# Side-chain swaps in a minibinder against nucleoid-associated protein CMG75_01785

The target is nucleoid-associated protein CMG75_01785 from a Marinimicrobia bacterium.

Target sequence: MFGKGNFQNILKQAKNVQKKIEETQAELEKLVLIGQAGGGMVEAKINGKYELLSLKIDPDLLGDDIEMIEDLVVAAVNQGVKKANKASQKKMSSVSGSMMSELGNLNLQSDS

Starting binder sequence: LEELLRGLEPEARAEVEALIRLAERFVRENGIPQETAEQFRDVVARMIERSGGRGIAGRVRRWHRAFFRFIRKKLRRAQ

All structures and outcomes here are computed by a predictive model, and none has been confirmed by experiment.

## Lys74Gly

Problem: What happens when Lys74, in the binder's fourth helix, becomes glycine?

Solution: Predicted binding is weaker. Lys74 hydrogen-bonds to the backbone of target Gly39, in a loop, whereas the variant cannot be placed reliably on the target. Glycine removes the bonding side chain and tends to loosen helices, and either could matter. The starting sequence remains the working design.

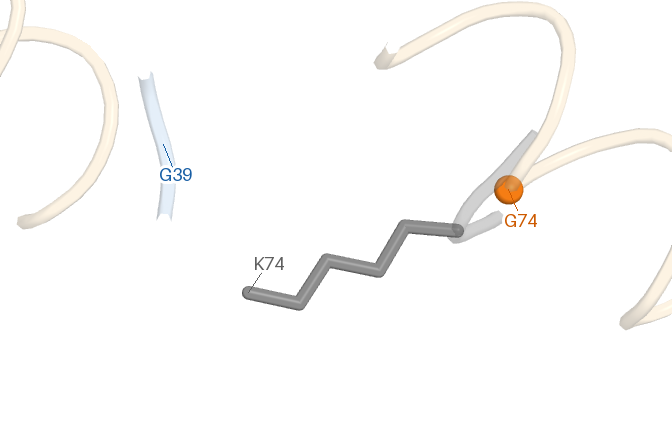
Lys74Gly beside target Gly39, with the old side chain in gray, the new one in orange and the target in blue. Only one of the repeated predictions is pictured each time, with dashes for its possible hydrogen bonds; the discussion ignores those that don't recur across predictions.

## Phe67Tyr and Ile71Met

Problem: How does the binder fare with Phe67Tyr and Ile71Met in helix 4?

Solution: It is less likely to bind, by the model, and both swaps are dropped. Phe67 rests against target Gly38, while Ile71 only grazes Gly38 and Gly39. Tyrosine's hydroxyl may be hard to accommodate against this loop, but the variant's position is uncertain and neither swap is tested alone.

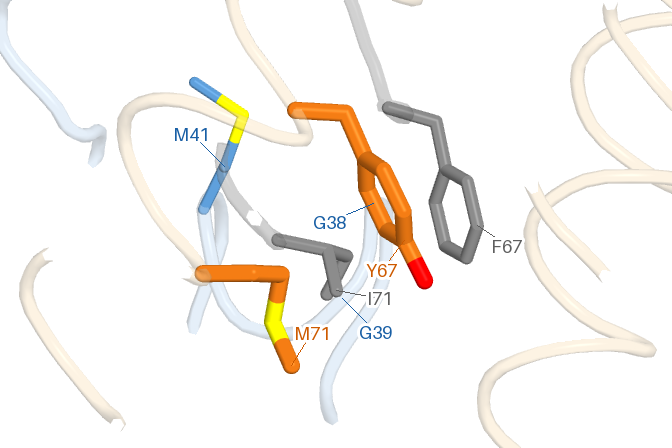
Phe67Tyr and Ile71Met with target Gly38, Gly39 and Met41.

## Arg50Lys and Phe70Trp

Problem: What follows from pairing Arg50Lys in helix 3 with Phe70Trp in helix 4?

Solution: Predicted affinity falls, so the working design stands. Arg50 lies against target Glu67 and forms salt bridges with Glu70 and Asp71. Phe70 covers target Gly40, Met41 and Asp58. Lysine may span the acids less well, or tryptophan may be too bulky, but there is no dependable complex to inspect.

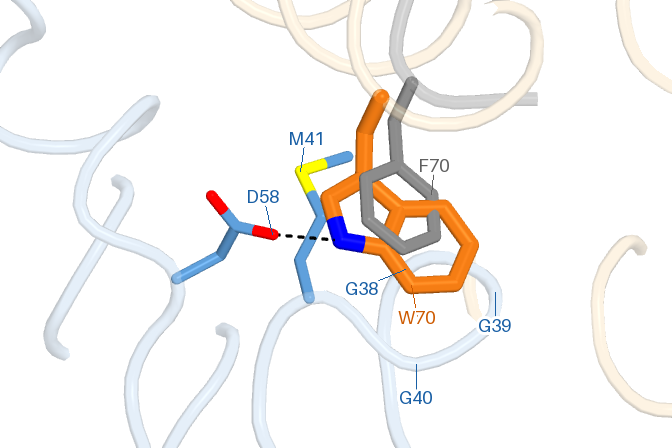
Phe70Trp near target Gly40, Met41 and Asp58.

## Trp63Phe

Problem: What does a smaller aromatic ring, Trp63Phe, do in helix 4?

Solution: Predicted binding is far stronger, and this variant becomes the working design. Trp63 touches target Gly38, Met41, Met68 and Leu72. Phenylalanine gives up Gly38 but keeps the hydrophobic partners, and binder Phe67 now reaches target Met41. The smaller ring probably fits this nonpolar patch better, letting its neighbor settle in too.

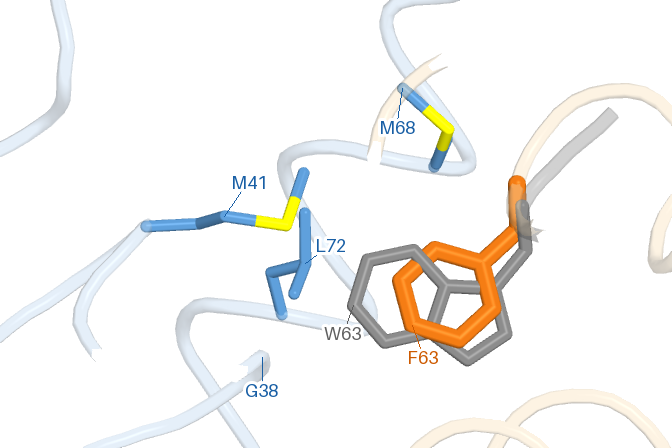
Trp63Phe among target Gly38, Met41, Met68 and Leu72.

## Lys73Phe and Lys74Arg

Problem: How do the adjacent helix 4 swaps Lys73Phe and Lys74Arg turn out?

Solution: The variant is far inferior by the score and is set aside. Lys73 forms salt bridges with target Asp58 and Asp60, and Lys74 bonds to the target's Gly39 backbone. No convincing arrangement emerges after the swaps. An uncharged ring facing acidic residues is a plausible cause, though the arginine may contribute.

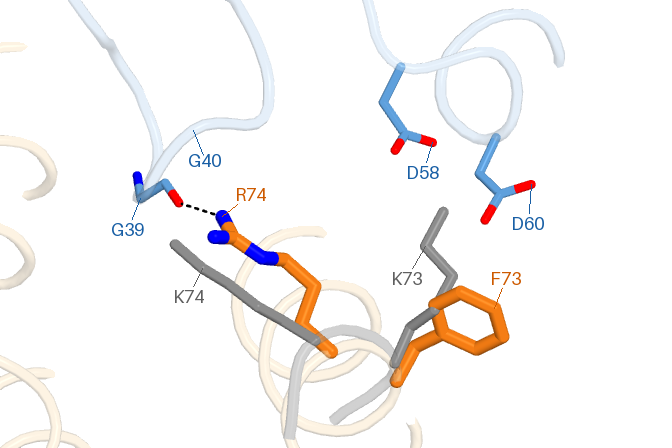
Lys73Phe and Lys74Arg with target Gly39, Gly40, Asp58 and Asp60.

## Met47Leu and Arg50His

Problem: What is the effect of Met47Leu with Arg50His, a turn apart in helix 3?

Solution: Predicted affinity falls sharply, and neither swap is kept. Met47 contacts target Met68 and Asp71, while Arg50 pairs with target Glu70 and Asp71. The model is unsure where the variant sits. Histidine, shorter and mostly neutral, probably cannot sustain those salt bridges, and branched leucine may fit differently from flexible methionine.

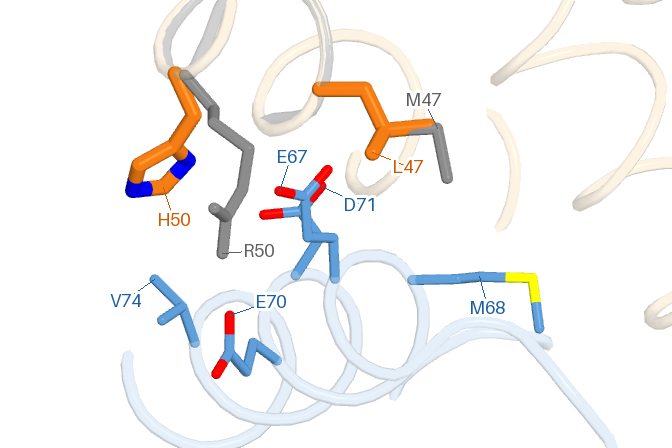
Met47Leu and Arg50His, laid onto the earlier design's pose, near target Glu67, Met68, Glu70 and Asp71.

## His64Ala and Lys73Arg

Problem: Where do His64Ala and Lys73Arg, both in helix 4, leave the binder?

Solution: Predicted binding is about the same, so the working design stays. Neither histidine nor alanine at position 64 makes a lasting contact with the target. Arg73 preserves the salt bridges to target Asp58 and Asp60 and also leans on Asp60, suggesting that either positive side chain serves.

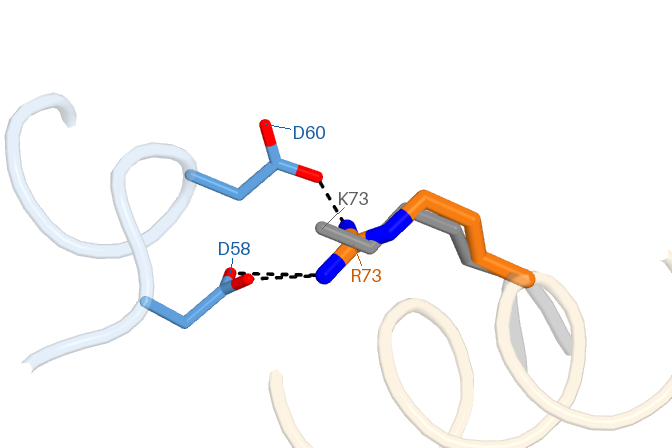
Lys73Arg facing target Asp58 and Asp60.

## Leu22Glu and Ile71His

Problem: What comes of Leu22Glu in helix 2 together with Ile71His in helix 4?

Solution: The variant is more likely to bind, by the model, and both swaps enter the working design. Where Ile71 merely brushes target Gly38, histidine hydrogen-bonds to that residue's backbone and lies against Gly39. Binder Lys73 meanwhile loses its salt bridge to target Asp58. Glycines leave their backbone accessible to a polar ring, which may explain the gain. Position 22 has no stable target contact before or after, but an indirect contribution cannot be excluded.

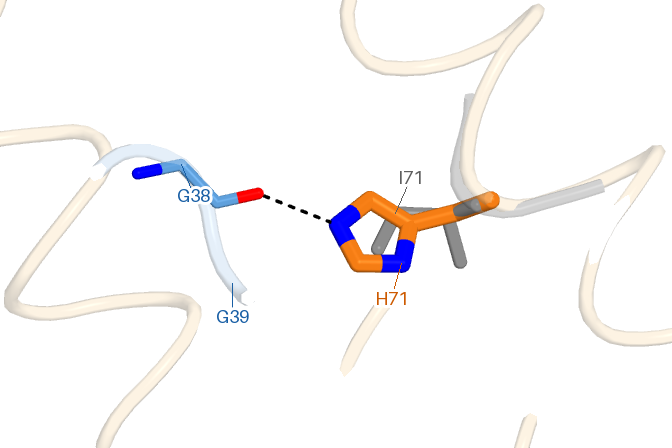
Ile71His beside target Gly38 and Gly39.

## Arg59Tyr

Problem: How does trading a charge for a ring, Arg59Tyr, play out in helix 4?

Solution: The designs are about level by the score, and Arg59 stays. Its salt bridge to target Glu67 gives way to tyrosine's packing and backbone hydrogen bonds with target Glu67 and Met68, plus a hydrogen bond to Asp71. However, binder Met47 and Ala66 lose target Met68, and binder Arg50 loses its bridge to target Glu70. Gains and losses appear to cancel.

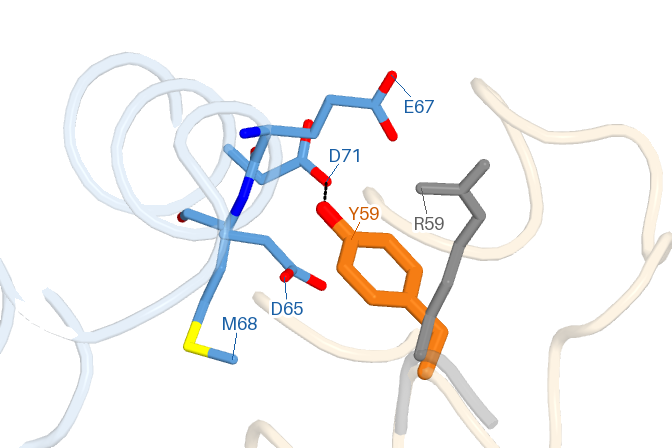
Arg59Tyr with target Asp65, Glu67, Met68 and Asp71.

## Arg69Pro

Problem: What happens with Arg69Pro in helix 4?

Solution: Predicted binding is much weaker, and the swap is rejected. Arg69 bonds to the backbone of target Asp60 and forms a salt bridge with Asp64. Proline instead meets target Gly38 and Gly39, while binder Ala66 loses target Met68 and binder Phe67 loses target Gly38 and Met41. Lacking the backbone NH a helix relies on, proline probably distorts this segment and shifts the binding face.

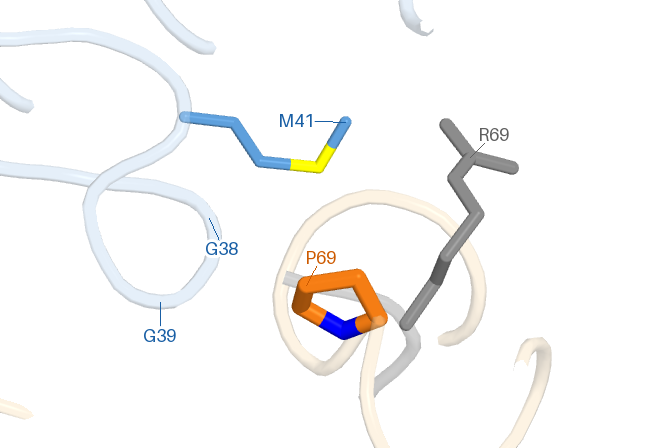
Arg69Pro near target Gly38, Gly39 and Met41, with the old binder laid onto the new pose.

## Lys73Arg

Problem: What does Lys73Arg do on its own in helix 4?

Solution: Predicted affinity holds roughly steady, and lysine is retained. In this working design Lys73 pairs only with target Asp60. Arginine presses against that residue and bridges to both it and Asp58, so an extra salt bridge need not improve a prediction.

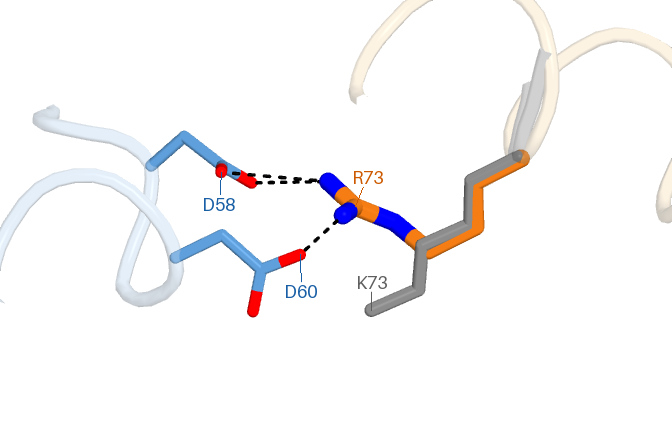
Lys73Arg alongside target Asp58 and Asp60.

## Arg46Val

Problem: How does the binder respond to Arg46Val in helix 3?

Solution: Predicted affinity rises, and Val46 joins the working design. Arg46 lies against target Asp71 and Val74, with no salt bridge at this stage. Valine keeps those contacts and adds target Ala75. Nearby, binder Arg59 gains a salt bridge to target Asp71, and binder Arg50 exchanges packing against target Glu67 for a hydrogen bond to its backbone. A compact nonpolar group seems to suit this stretch of target helix, leaving the acids to neighboring arginines.

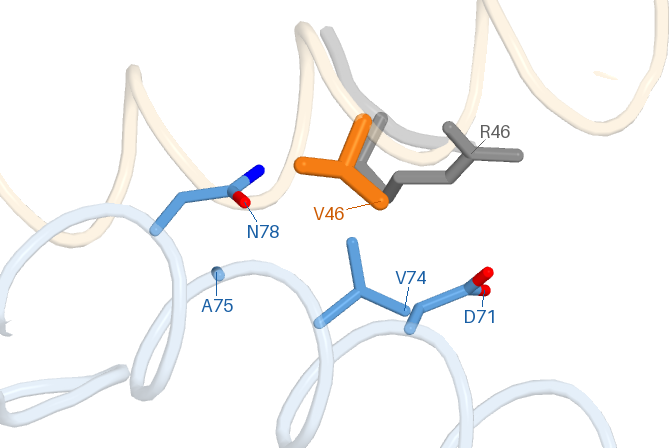
Arg46Val with target Asp71, Val74, Ala75 and Asn78.

## Met47His and Phe70Ser

Problem: What results from Met47His in helix 3 plus Phe70Ser in helix 4?

Solution: By the model, this variant is far less likely to bind, and it is discarded. Met47 touches target Asp71, and Phe70 spreads over target Gly40, Met41 and Asp58. The new contacts cannot be assigned with confidence. Serine is probably too small to replace the ring, although histidine may share the blame.

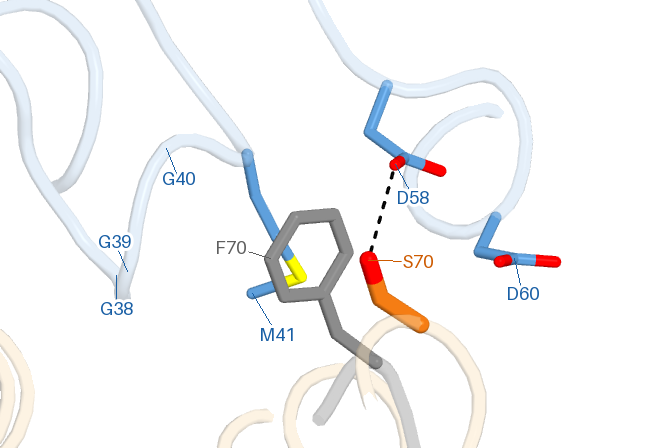
Phe70Ser near target Gly40, Met41, Asp58 and Asp60.

## Phe63Lys and Phe70Val

Problem: How does the binder do when helix 4 carries Phe63Lys and Phe70Val?

Solution: Predicted binding is far weaker, so both phenylalanines stay. Phe63 sits among target Met41, Met68 and Leu72, with Phe70 also on Met41, and the variant finds no trustworthy placement. Lysine would bring a charge into a greasy patch and valine would cover less surface, so either could be responsible.

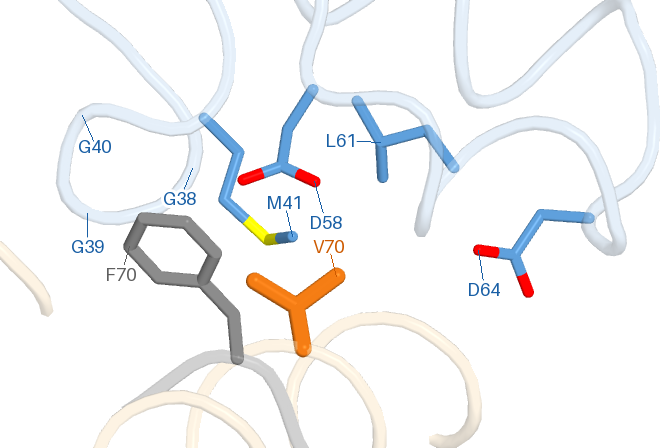
Phe70Val with target Gly40, Met41, Asp58 and Leu61.

## Arg28Tyr

Problem: What is the outcome of Arg28Tyr in helix 2?

Solution: The variant is about as likely to bind, by the model, and is not adopted. Neither side chain consistently reaches the target. Binder Arg50 loses its hydrogen bond to the backbone of target Glu67, apparently at little cost.

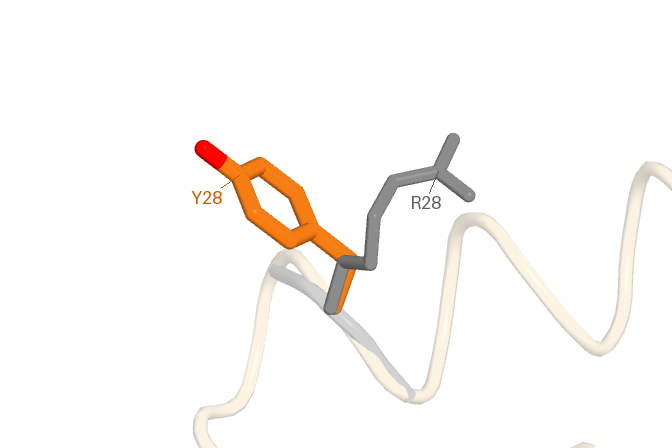
Arg28Tyr, with no target residue near enough to be drawn.

## Phe67Arg

Problem: What does Phe67Arg bring to helix 4?

Solution: It is inferior by the score, and Phe67 remains. The ring rests on target Gly38 and Met41, whereas arginine only skims Met41. Contacts appear elsewhere: binder Glu35 pairs with target Lys83, binder Phe40 meets target Gly38, and binder Lys74 bonds to the target's Gly39 backbone. They seem not to repay the lost aromatic packing.

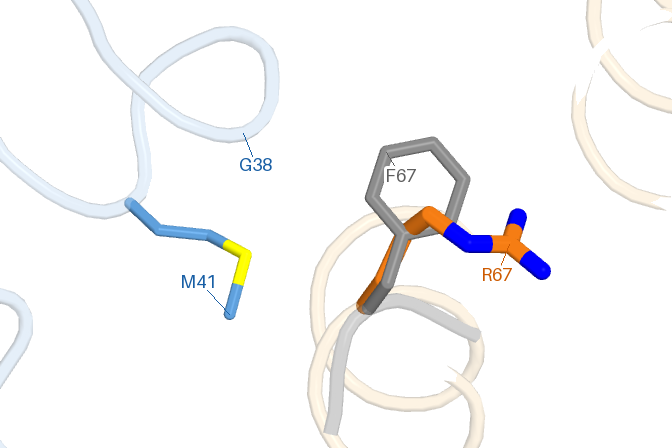
Phe67Arg beside target Gly38 and Met41.

## Ile48Leu and His71Leu

Problem: How do Ile48Leu in helix 3 and His71Leu in helix 4 compare with the working design?

Solution: Predicted affinity is essentially unchanged, and neither swap is carried forward. Position 48 has no persistent target contact either way. Leu71 gives up histidine's hold on target Gly38 and Gly39, but binder Lys73 regains its bridge to target Asp58 and binder Lys74 bonds to the target's Gly39 backbone. These may compensate, so histidine's hydrogen bond looks dispensable.

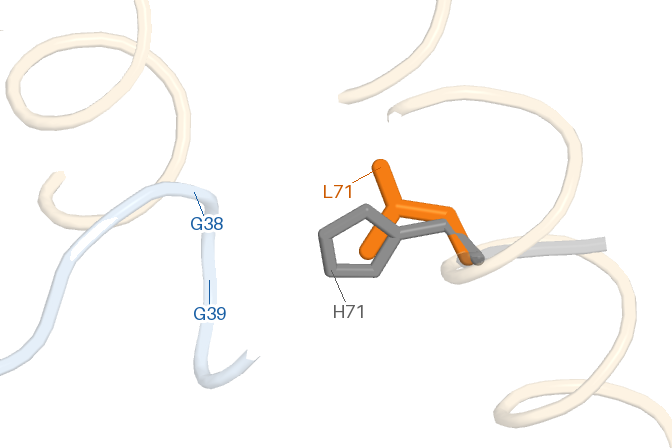
His71Leu next to target Gly38 and Gly39.

## Arg62Gln

Problem: What happens when Arg62Gln puts a neutral amide in helix 4?

Solution: Predicted binding stays much the same, and Arg62 is kept. Its salt bridge with Asp65, in a target loop, becomes a hydrogen bond from glutamine. A polar partner appears sufficient there.

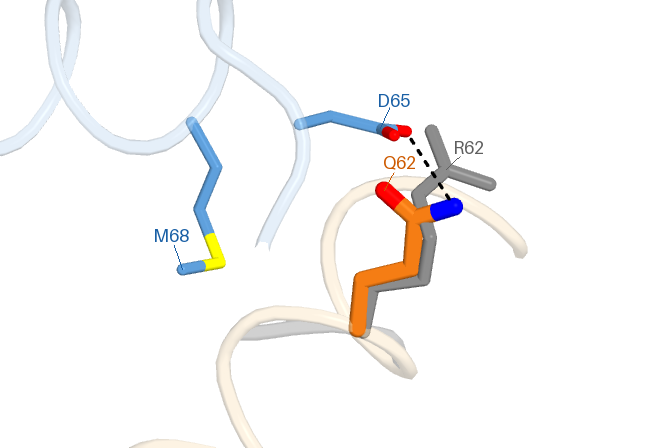
Arg62Gln with target Asp65 and Met68.

## Glu35Lys and Phe67Arg

Problem: What follows when Glu35Lys in helix 3 accompanies Phe67Arg in helix 4?

Solution: Predicted affinity falls steeply, leaving the working design in place. Glu35 hydrogen-bonds to target Gln79 and Phe67 lies on target Gly38 and Met41, while the variant has no reliable docking position. The drop exceeds that of Phe67Arg alone, suggesting that the charge reversal adds harm, perhaps because lysine cannot pair with target Lys83 as glutamate does in that variant.

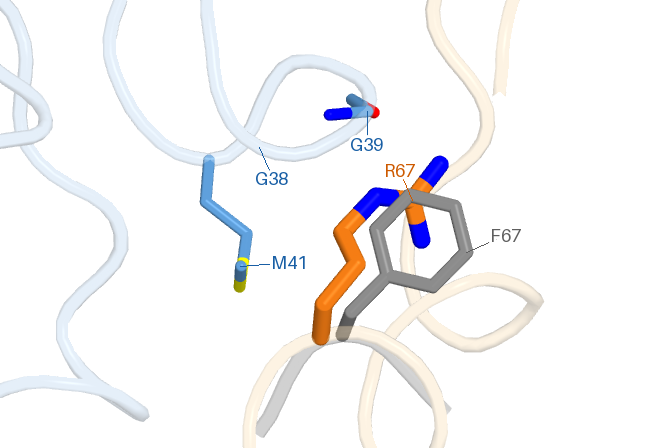
Phe67Arg near target Gly38, Gly39 and Met41.

## What this target wants from a binder

The best design overall comes from the Arg46Val variant and carries Leu22Glu, Arg46Val, Trp63Phe and Ile71His. Its interface is modelled with confidence, and its predicted binding is far stronger than that of the start.

Final binder sequence: LEELLRGLEPEARAEVEALIREAERFVRENGIPQETAEQFRDVVAVMIERSGGRGIAGRVRRFHRAFFRFHRKKLRRAQ

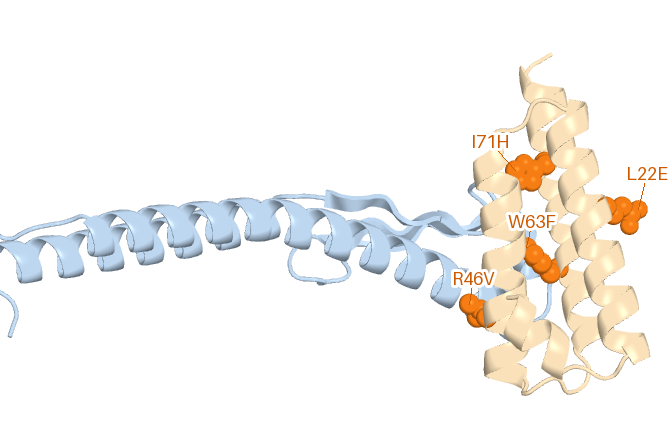
The whole final complex, with the target in pale blue, the binder in pale orange and side chains that differ from the start as orange spheres.

The predictions favor a nonpolar center built from binder helices 3 and 4. Phenylalanine at 63 suits target Met41, Met68 and Leu72 much better than tryptophan does. Binder Phe67 and Phe70 cover the target's glycine loop and Met41, and a compact valine at 46 suits target Val74 and Ala75.

Around that center, they favor positive or polar side chains facing the target's acids: binder Arg50 toward Glu70 and Asp71, Arg69 toward Asp64, and lysine or arginine at 73 toward Asp60. There is latitude for tyrosine at 59 and glutamine at 62. Histidine and leucine both appear acceptable at 71, though each is tested only alongside another swap.

The predictions argue against proline at 69, glycine at 74 and arginine at 67. With less certainty, because these swaps come in pairs, they also discourage lysine at 35 or 63, removing the charge at 73, and the tested replacements for Met47, Arg50 and Phe70.